Designing a nanobody against an acidic site on a Pseudomonas CdiI protein

A surface crowded with carboxylates is awkward to bind, because each acid that loses its water needs a polar partner, while the nonpolar groups in between favor burial. This site on the Pseudomonas CdiI immunity protein domain-containing protein posed that problem across helices, loops and the N-terminus.

Target: MSTEFPELHDFFGAYFHQDWPDEHGTAEEVLDAFLAESDVDDLRAIQQELNDLIERRKDESELRAYLLRELSCYYSYWIAWGTGEAWLRHIARRLSSRVDR

Starting nanobody: QVQLVETGGGLVQPGGSLRLSCTASGFPIRKATMNWVRQAPGKGLEWLSGIYRFSGYAYYADSVKGRFTISRDNAKNTLYLQMNSLQPDDTAVYFCAKAPPGTDFGYLEEELYIWGQGTQVTVSS

Predicted starting complex, target first:
Amino acid sequence: MSTEFPELHDFFGAYFHQDWPDEHGTAEEVLDAFLAESDVDDLRAIQQELNDLIERRKDESELRAYLLRELSCYYSYWIAWGTGEAWLRHIARRLSSRVDR
Amino acid sequence: QVQLVETGGGLVQPGGSLRLSCTASGFPIRKATMNWVRQAPGKGLEWLSGIYRFSGYAYYADSVKGRFTISRDNAKNTLYLQMNSLQPDDTAVYFCAKAPPGTDFGYLEEELYIWGQGTQVTVSS
């Protein structure tokens, strides 16, 4: 096993799987479900890895390949967010609002 | 002392159904990525199905999709495999297995998993 981000890998595979649009109408609804269902320890573990990934400063080509291929993400985030960095920072803000209060 | 114990195997006629159970101890099953894997006589391990630790969304091998259903009951700390439309080539020892975090389904690294002892399923007239 070679993934650097096991928490993110499992998060994306669990929530942004290939059938995610059948379960939720929008990507924001996926995040709503994740935040409502998860305990604080899981949220903090994912937050730490997410912040680490953002700090890697991958360019968009590299980041897209990484999210889709290595982290099992089936969401075409670039349509709504333009870049993976923008989308990941949005997720980080949602996490921070949930766990840092 | 992490432990997995499978039950529910047995002899069944072609077309029949069985429900396998895997009771976990030493960890909450909700917090683990769990799998069903089988080994037919004289064959290697075949991954069948898995659930990630965060949600209940289930993944399946093409060979069993539509016939097998994985599920879990967090209150009983138990993983299930409902097997329908069983055929003779489903005869195997069935294992539940706990994968380490970050493991892709379908790619077995056996030494990193926690395994049960297995339960025999025999499909025969």

All structures and effects described here were computed, with nothing measured experimentally. Numbering runs sequentially along each chain, without an antibody scheme. Each candidate was made from, and compared with, the best design so far, called the working design.

1. K31E, F54I and Y57H made predicted binding much weaker. Binder Lys31 had paired with target Asp39 and Asp42, Phe54 had nestled among target Phe11, Tyr15 and Ile46, and Tyr57 had hydrogen-bonded to target Asp19. No reliable pose emerged, so charge repulsion at position 31 and lost aromatic packing were only plausible explanations.

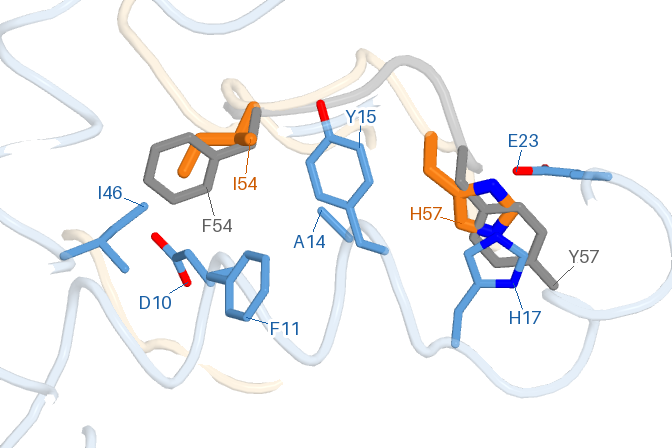
F54I and Y57H near target Phe11, Tyr15, His17 and Ile46, with old side chains gray, new ones orange and target residues blue. The close-ups each come from a single predicted structure, whose polar contacts are dashed; a bond that most other predictions lack is treated as absent in the text.

2. T33R, S55G and E111D were expected to reduce affinity. Arg33 in CDR1 gained a salt bridge to target Asp10, but Gly55 in CDR2 traded serine's packing and its bond to target Ala14 for a backbone bond to Tyr15. Binder Tyr52 also lost target His9, while position 111 stayed out of contact. The starting sequence remained the working design.

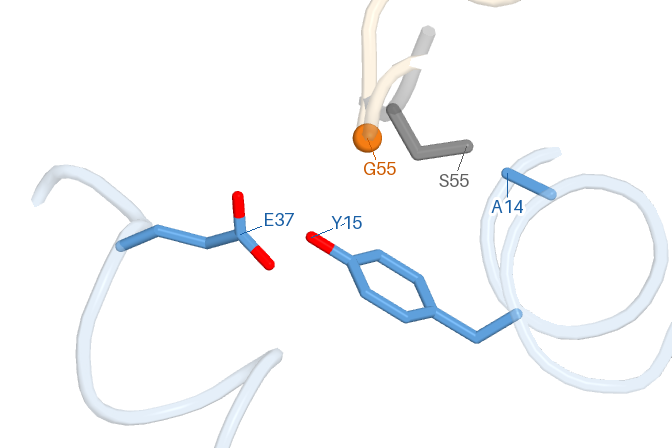
S55G beside target Ala14, Tyr15 and Glu37.

3. With A58S, D104Y and L108I, predicted binding was stronger, and this became the working design. In CDR3, Asp104 had only hydrogen-bonded to target His9, whereas Tyr104 lay against target Met1, Ser2, His9 and Glu70 and bonded to the Glu70 backbone. That broader coverage probably outweighed some lost CDR2 contacts, although Ser58 and Ile108, without lasting contacts, could have helped indirectly.

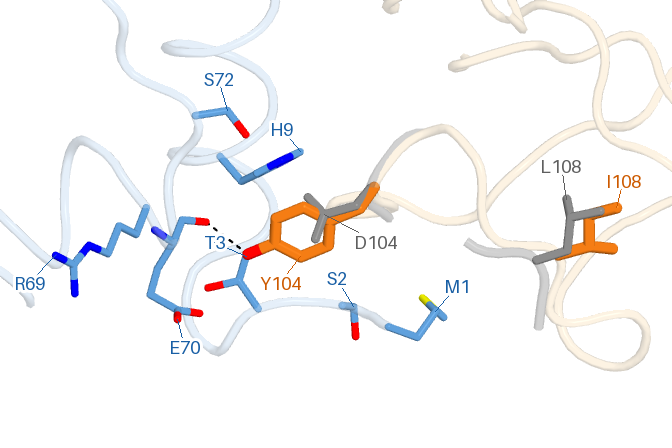
D104Y and L108I with target Met1, Ser2, His9 and Glu70.

4. S55G, T103V and Y113F were predicted to stabilize the complex and were carried forward. Gly55 gave up serine's bond to target Ala14, Val103 only grazed the target, and Phe113 made no lasting contact. Elsewhere, binder Tyr52 regained packing against target Asp10, Tyr59 regained its bond to target Gly13, and Gly102 paired backbones with target Thr3. The loops may simply have settled better.

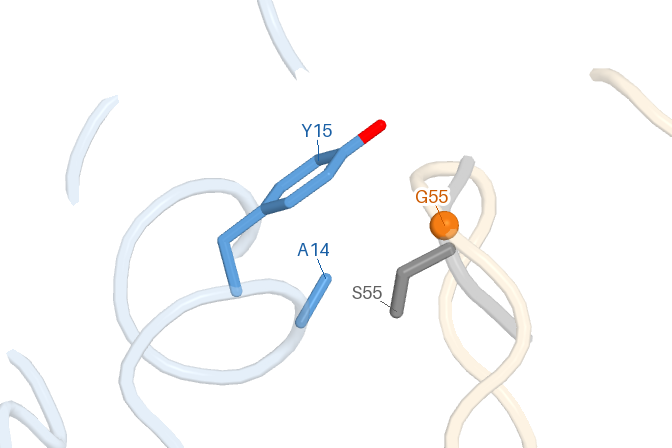
S55G next to target Ala14 and Tyr15.

5. T33I, R53N and V103L were expected to reduce affinity sharply. Binder Arg53 had formed salt bridges with target Glu7 and Asp10, which a short, neutral asparagine cannot reproduce. Positions 33 and 103 had only brushed the target, making the lost arginine the main suspect, though there was no trustworthy pose to confirm it.

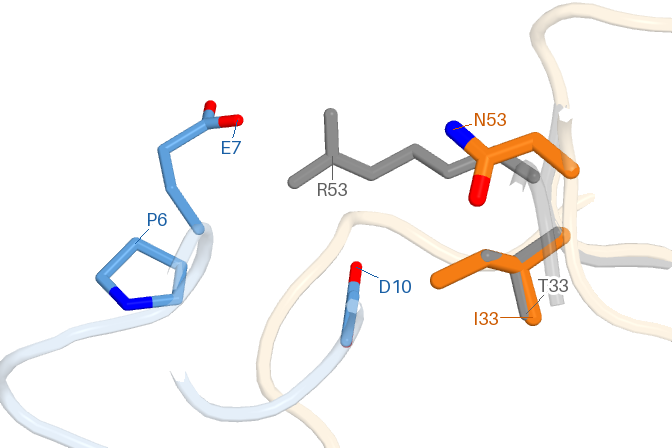
R53N and T33I laid onto the earlier design's pose, near target Pro6, Glu7 and Asp10.

6. K31T, G55A and E109R left predicted binding far weaker. Thr31 lost the salt bridges to target Asp39 and Asp42, and Arg109 lost glutamate's hydrogen bond to the target Met1 backbone. Ala55 added packing against target Ala14 and Tyr15, apparently too little to replace polar anchors in both CDR1 and CDR3.

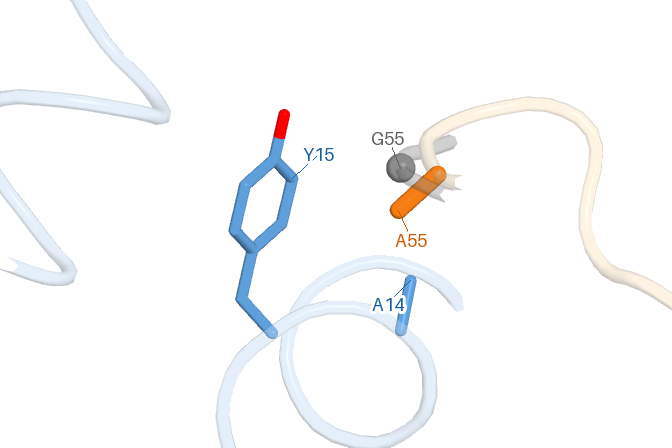
G55A beside target Ala14 and Tyr15.

7. After A99S, Y104P and E111D, predicted binding was essentially unchanged, and the working design was retained. Pro104 surrendered tyrosine's packing and its hydrogen bonds to target Met1 and Glu70, while binder positions 99 and 111 remained out of contact. The contacts did not explain why so large a loss cost so little.

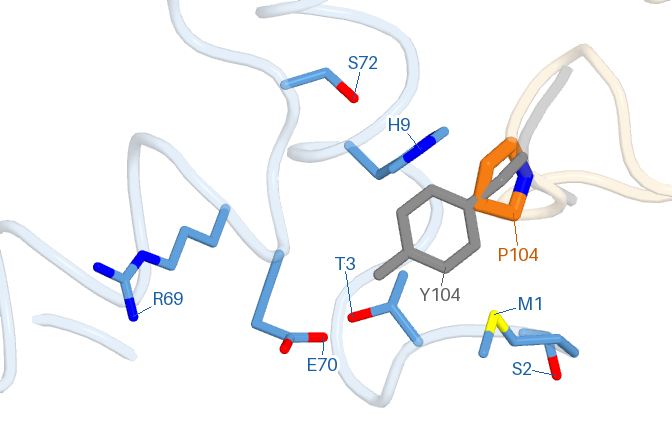
Y104P near target Met1, Ser2, Thr3, His9 and Glu70.

8. R30K, A99S and P100E were expected to enhance affinity, and all entered the working design. None of these positions held a lasting target contact before or after, and binder Tyr107 lost its packing against target Met1. Replacing a proline may have relaxed CDR3, but the contacts offered no explanation.

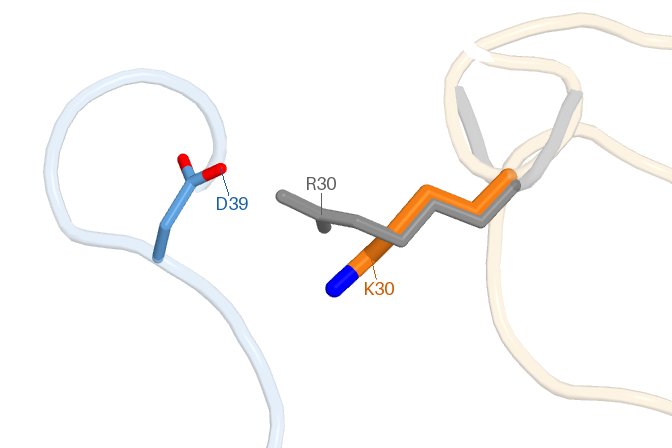
R30K with target Asp39.

9. Y57K, Y104P and E109D were predicted to destabilize the complex severely. Lys57 lay against target Asp22 instead of His17 and Asp19, Pro104 merely skimmed target Gln18 and Tyr74, and Asp109 lost target Met1. Such different neighbors suggested that the whole nanobody had shifted once CDR2 and CDR3 were altered together.

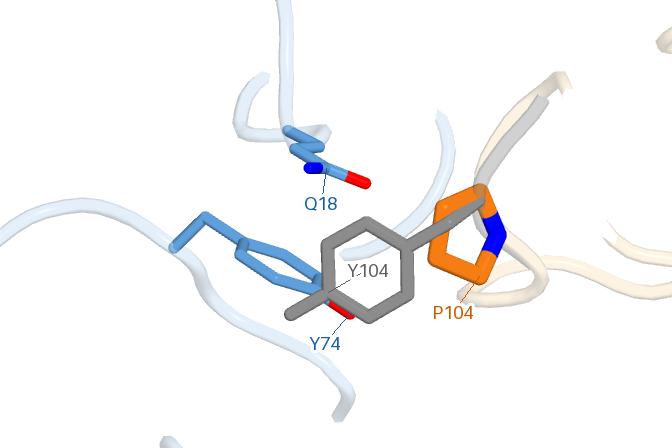
Y104P near target Gln18 and Tyr74, with the old binder laid onto the new pose.

10. Y52D, R53F and Y57T gave much weaker predicted binding, and the complex could not be modelled reliably. Binder Tyr52 had covered target His9, Asp10, Gly13 and Ala14, so aspartate there would probably face another acid. Phe53 removed the positive charge serving target Glu7 and Asp10, and Thr57 lacked the ring that had rested on target His17.

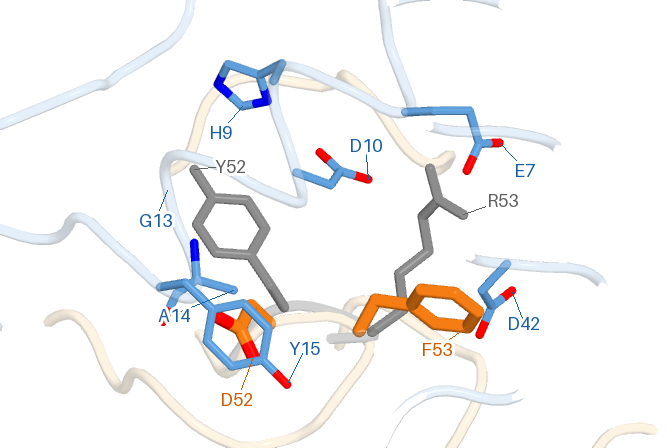
R53F and Y52D laid onto the earlier design's pose, near target Glu7, His9, Asp10 and Gly13.

11. For G55S, Y104S and E109D, a large drop in affinity was expected. Ser55 recovered its bond to target Ala14, but Ser104 offered only a hydrogen bond to target His9, and the shorter Asp109 scarcely reached target Met1. Binder Gly102 also lost target Thr3, suggesting a general loosening around the target's N-terminus.

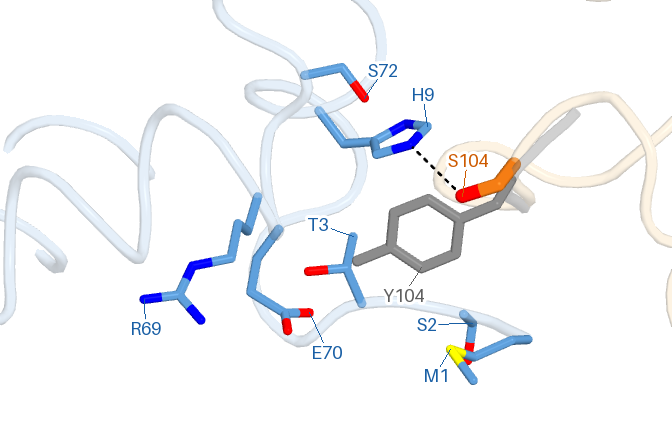
Y104S near target Met1, Thr3, His9 and Glu70.

12. Y52F, Y57I and G102H greatly weakened predicted binding and left no dependable pose. Binder Gly102 had used its backbone to bond to target Thr3 and Asp10, a close approach that histidine might obstruct. Ile57 could not supply tyrosine's hydrogen bond to target Asp19, and any cost of removing the Tyr52 hydroxyl was inseparable from these changes.

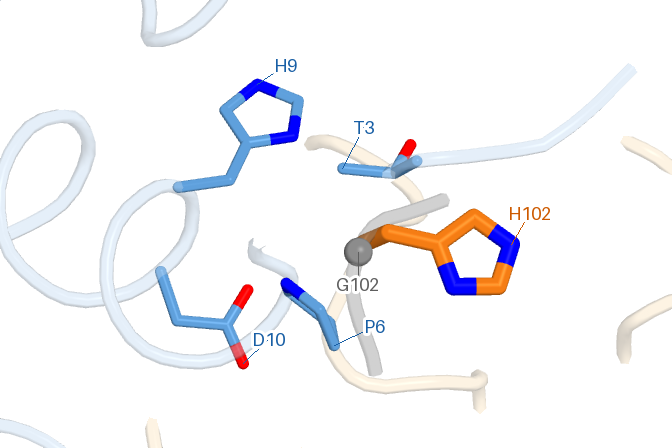
G102H among target Thr3, Pro6, His9 and Asp10.

13. Y52F, F54L and G102A were predicted to destabilize the complex markedly. Phe52 kept tyrosine's packing partners, but Leu54 no longer reached target Asp42 and Ile46, and Ala102 lost the backbone bond to target Asp10. Although Leu54 bonded to that aspartate instead, positions 54 and 102 seemed the likelier causes.

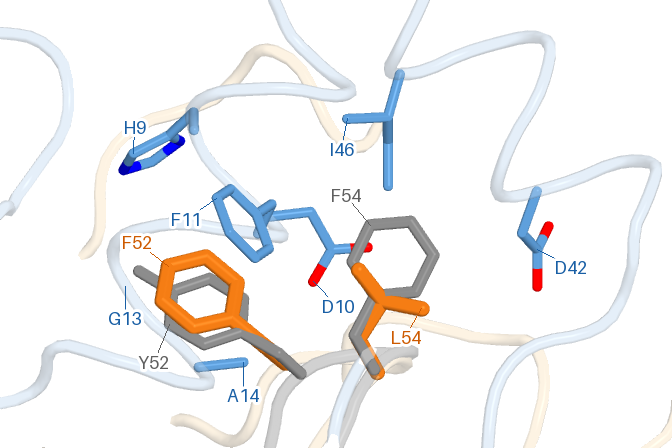
F54L and Y52F near target His9, Asp10, Phe11, Asp42 and Ile46.

14. With T33R, Y104P and E109D, predicted binding was far weaker. Arg33 again paired with target Asp10, but Pro104 lost target Glu70, Asp109 lost target Met1, and binder Tyr52 and Arg53 shed contacts. Since Y104P had been tolerated in candidate 7, shortening Glu109 or crowding CDR2 with Arg33 may have made the difference.

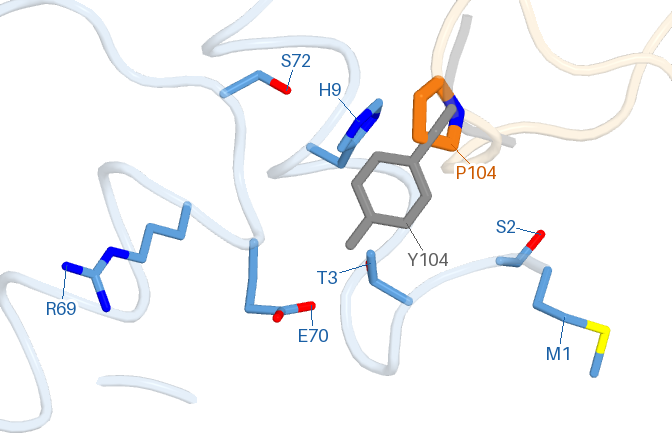
Y104P beside target Met1, His9 and Glu70.

15. R53K, V103Y and L112K were expected to reduce affinity. Lys53 kept the salt bridge to target Glu7 but switched from Asp10 to Asp42 and lost the bond to the target Pro6 backbone, suggesting that arginine's broad guanidinium offered more than charge. Tyr103 added packing against target Ser2, while Lys112 lost a faint contact with target Met1.

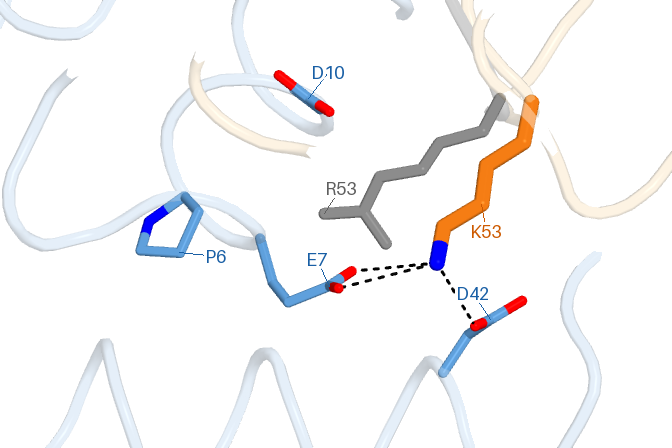
R53K among target Pro6, Glu7, Asp10 and Asp42.

16. R53K, Y59W and Y104P caused a steep fall in predicted binding. Lys53 again abandoned target Asp10, and Trp59 reached target His17 but lost tyrosine's bond to the Gly13 backbone. Pro104 hardly met the target, and binder Gly102 let go of target Thr3. Extra packing apparently could not replace these polar contacts.

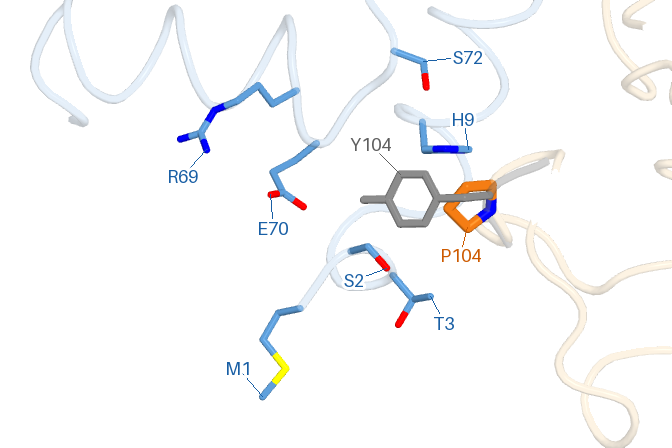
Y104P with target Ser2, Thr3, His9 and Glu70.

17. R53K, F54M and G55M were expected to reduce affinity greatly. Lys53 repeated its change of partners, Met54 contacted target Phe11, Tyr15 and Ile46 but not Asp10 or Asp42, and Met55 leaned on target Ala14 and Tyr15. Flexible methionines may have fitted less well than a ring beside a glycine, compounding the loss of arginine.

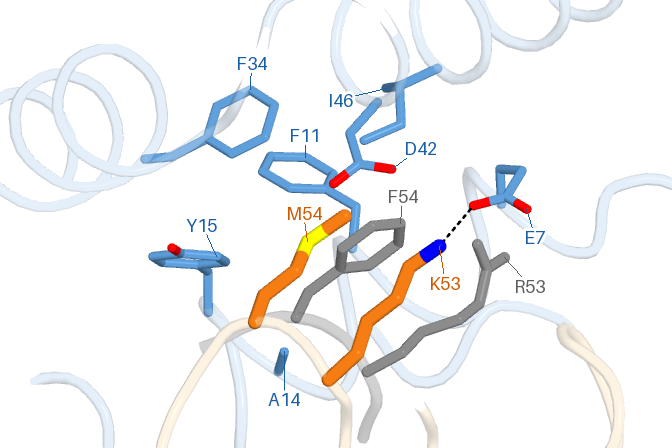
F54M and R53K near target Glu7, Phe11, Tyr15, Asp42 and Ile46.

18. R53Y, G55V and Y57T were predicted to be strongly destabilizing, and no credible pose was found. Tyr53 could not form salt bridges with target Glu7 and Asp10, and Thr57 was probably too short to reach target Asp19. Branched Val55 may also have strained CDR2.

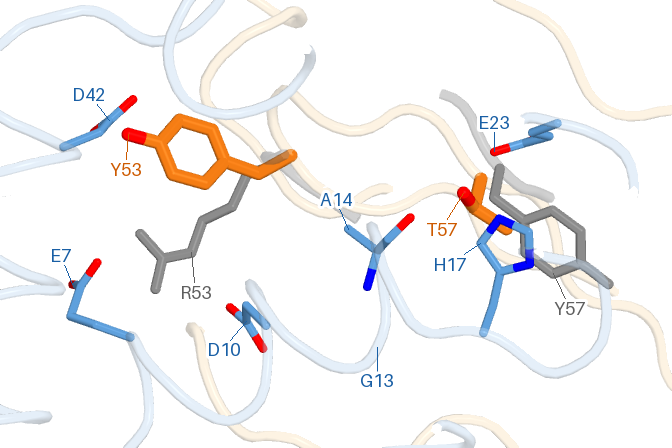
R53Y and Y57T laid onto the earlier design's pose, near target Glu7, Asp10 and His17.

19. K31R, Y52H and Y104L made predicted binding much weaker. Arg31 preserved the charge that had faced target Asp39 and Asp42, but His52 offered a smaller ring to the target helix, and Leu104 had no hydroxyl for target Glu70. Without a reliable pose, the cause remained uncertain.

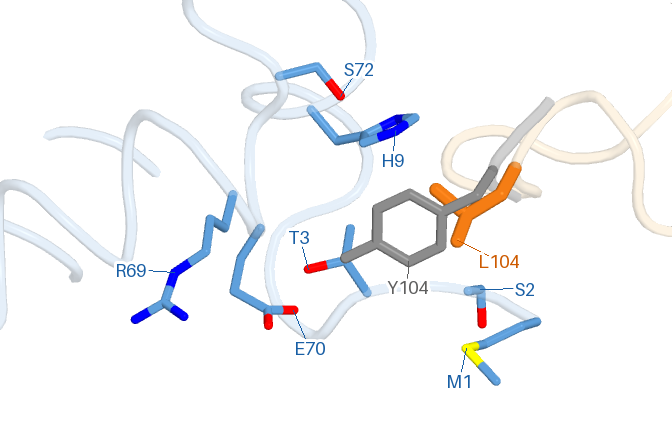
Y104L near target Met1, Ser2, His9 and Glu70.

The best design overall was candidate 8, carrying R30K, S55G, A58S, A99S, P100E, T103V, D104Y, L108I and Y113F. Its predicted binding was far stronger than that of the starting nanobody, and its interface was modelled with confidence.

Final nanobody: QVQLVETGGGLVQPGGSLRLSCTASGFPIKKATMNWVRQAPGKGLEWLSGIYRFGGYSYYADSVKGRFTISRDNAKNTLYLQMNSLQPDDTAVYFCAKSEPGVYFGYIEEELFIWGQGTQVTVSS

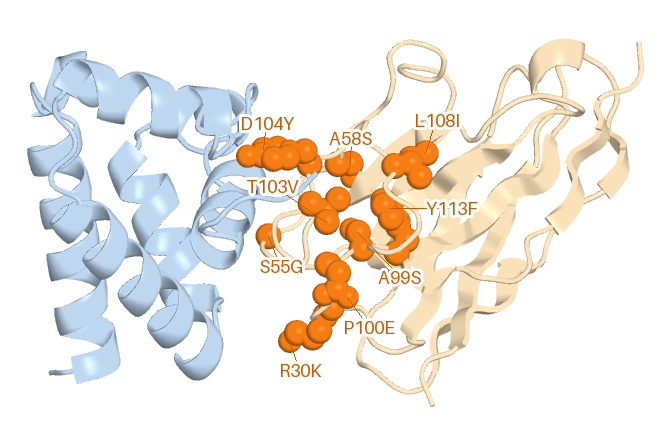
The final complex, with the target pale blue, the binder pale orange and side chains that differ from the start as orange spheres.

The predictions favored precisely placed positive charges, with binder Lys31 facing target Asp39 and Asp42, and Arg53 facing target Glu7 and Asp10. They also favored aromatic rings across CDR2: Tyr52 along the target helix from His9 to Ala14, Phe54 against target Phe11 and Ile46, Tyr57 at target His17 and Asp19, and Tyr59 at target Gly13. In CDR3, they favored Gly102 for its close backbone approach, Glu109 for its reach to target Met1, and Tyr104 between the target's N-terminus and Glu70, although proline there was tolerated once.

The changes to avoid were replacing those CDR2 rings, removing or reversing the positive charges, substituting even lysine for Arg53, enlarging Gly102, and shortening Glu109 or reversing its charge. Added contacts at binder positions 33 and 55 never rescued a candidate. Because mutations always came in groups, each of these preferences remained an inference from the predictions.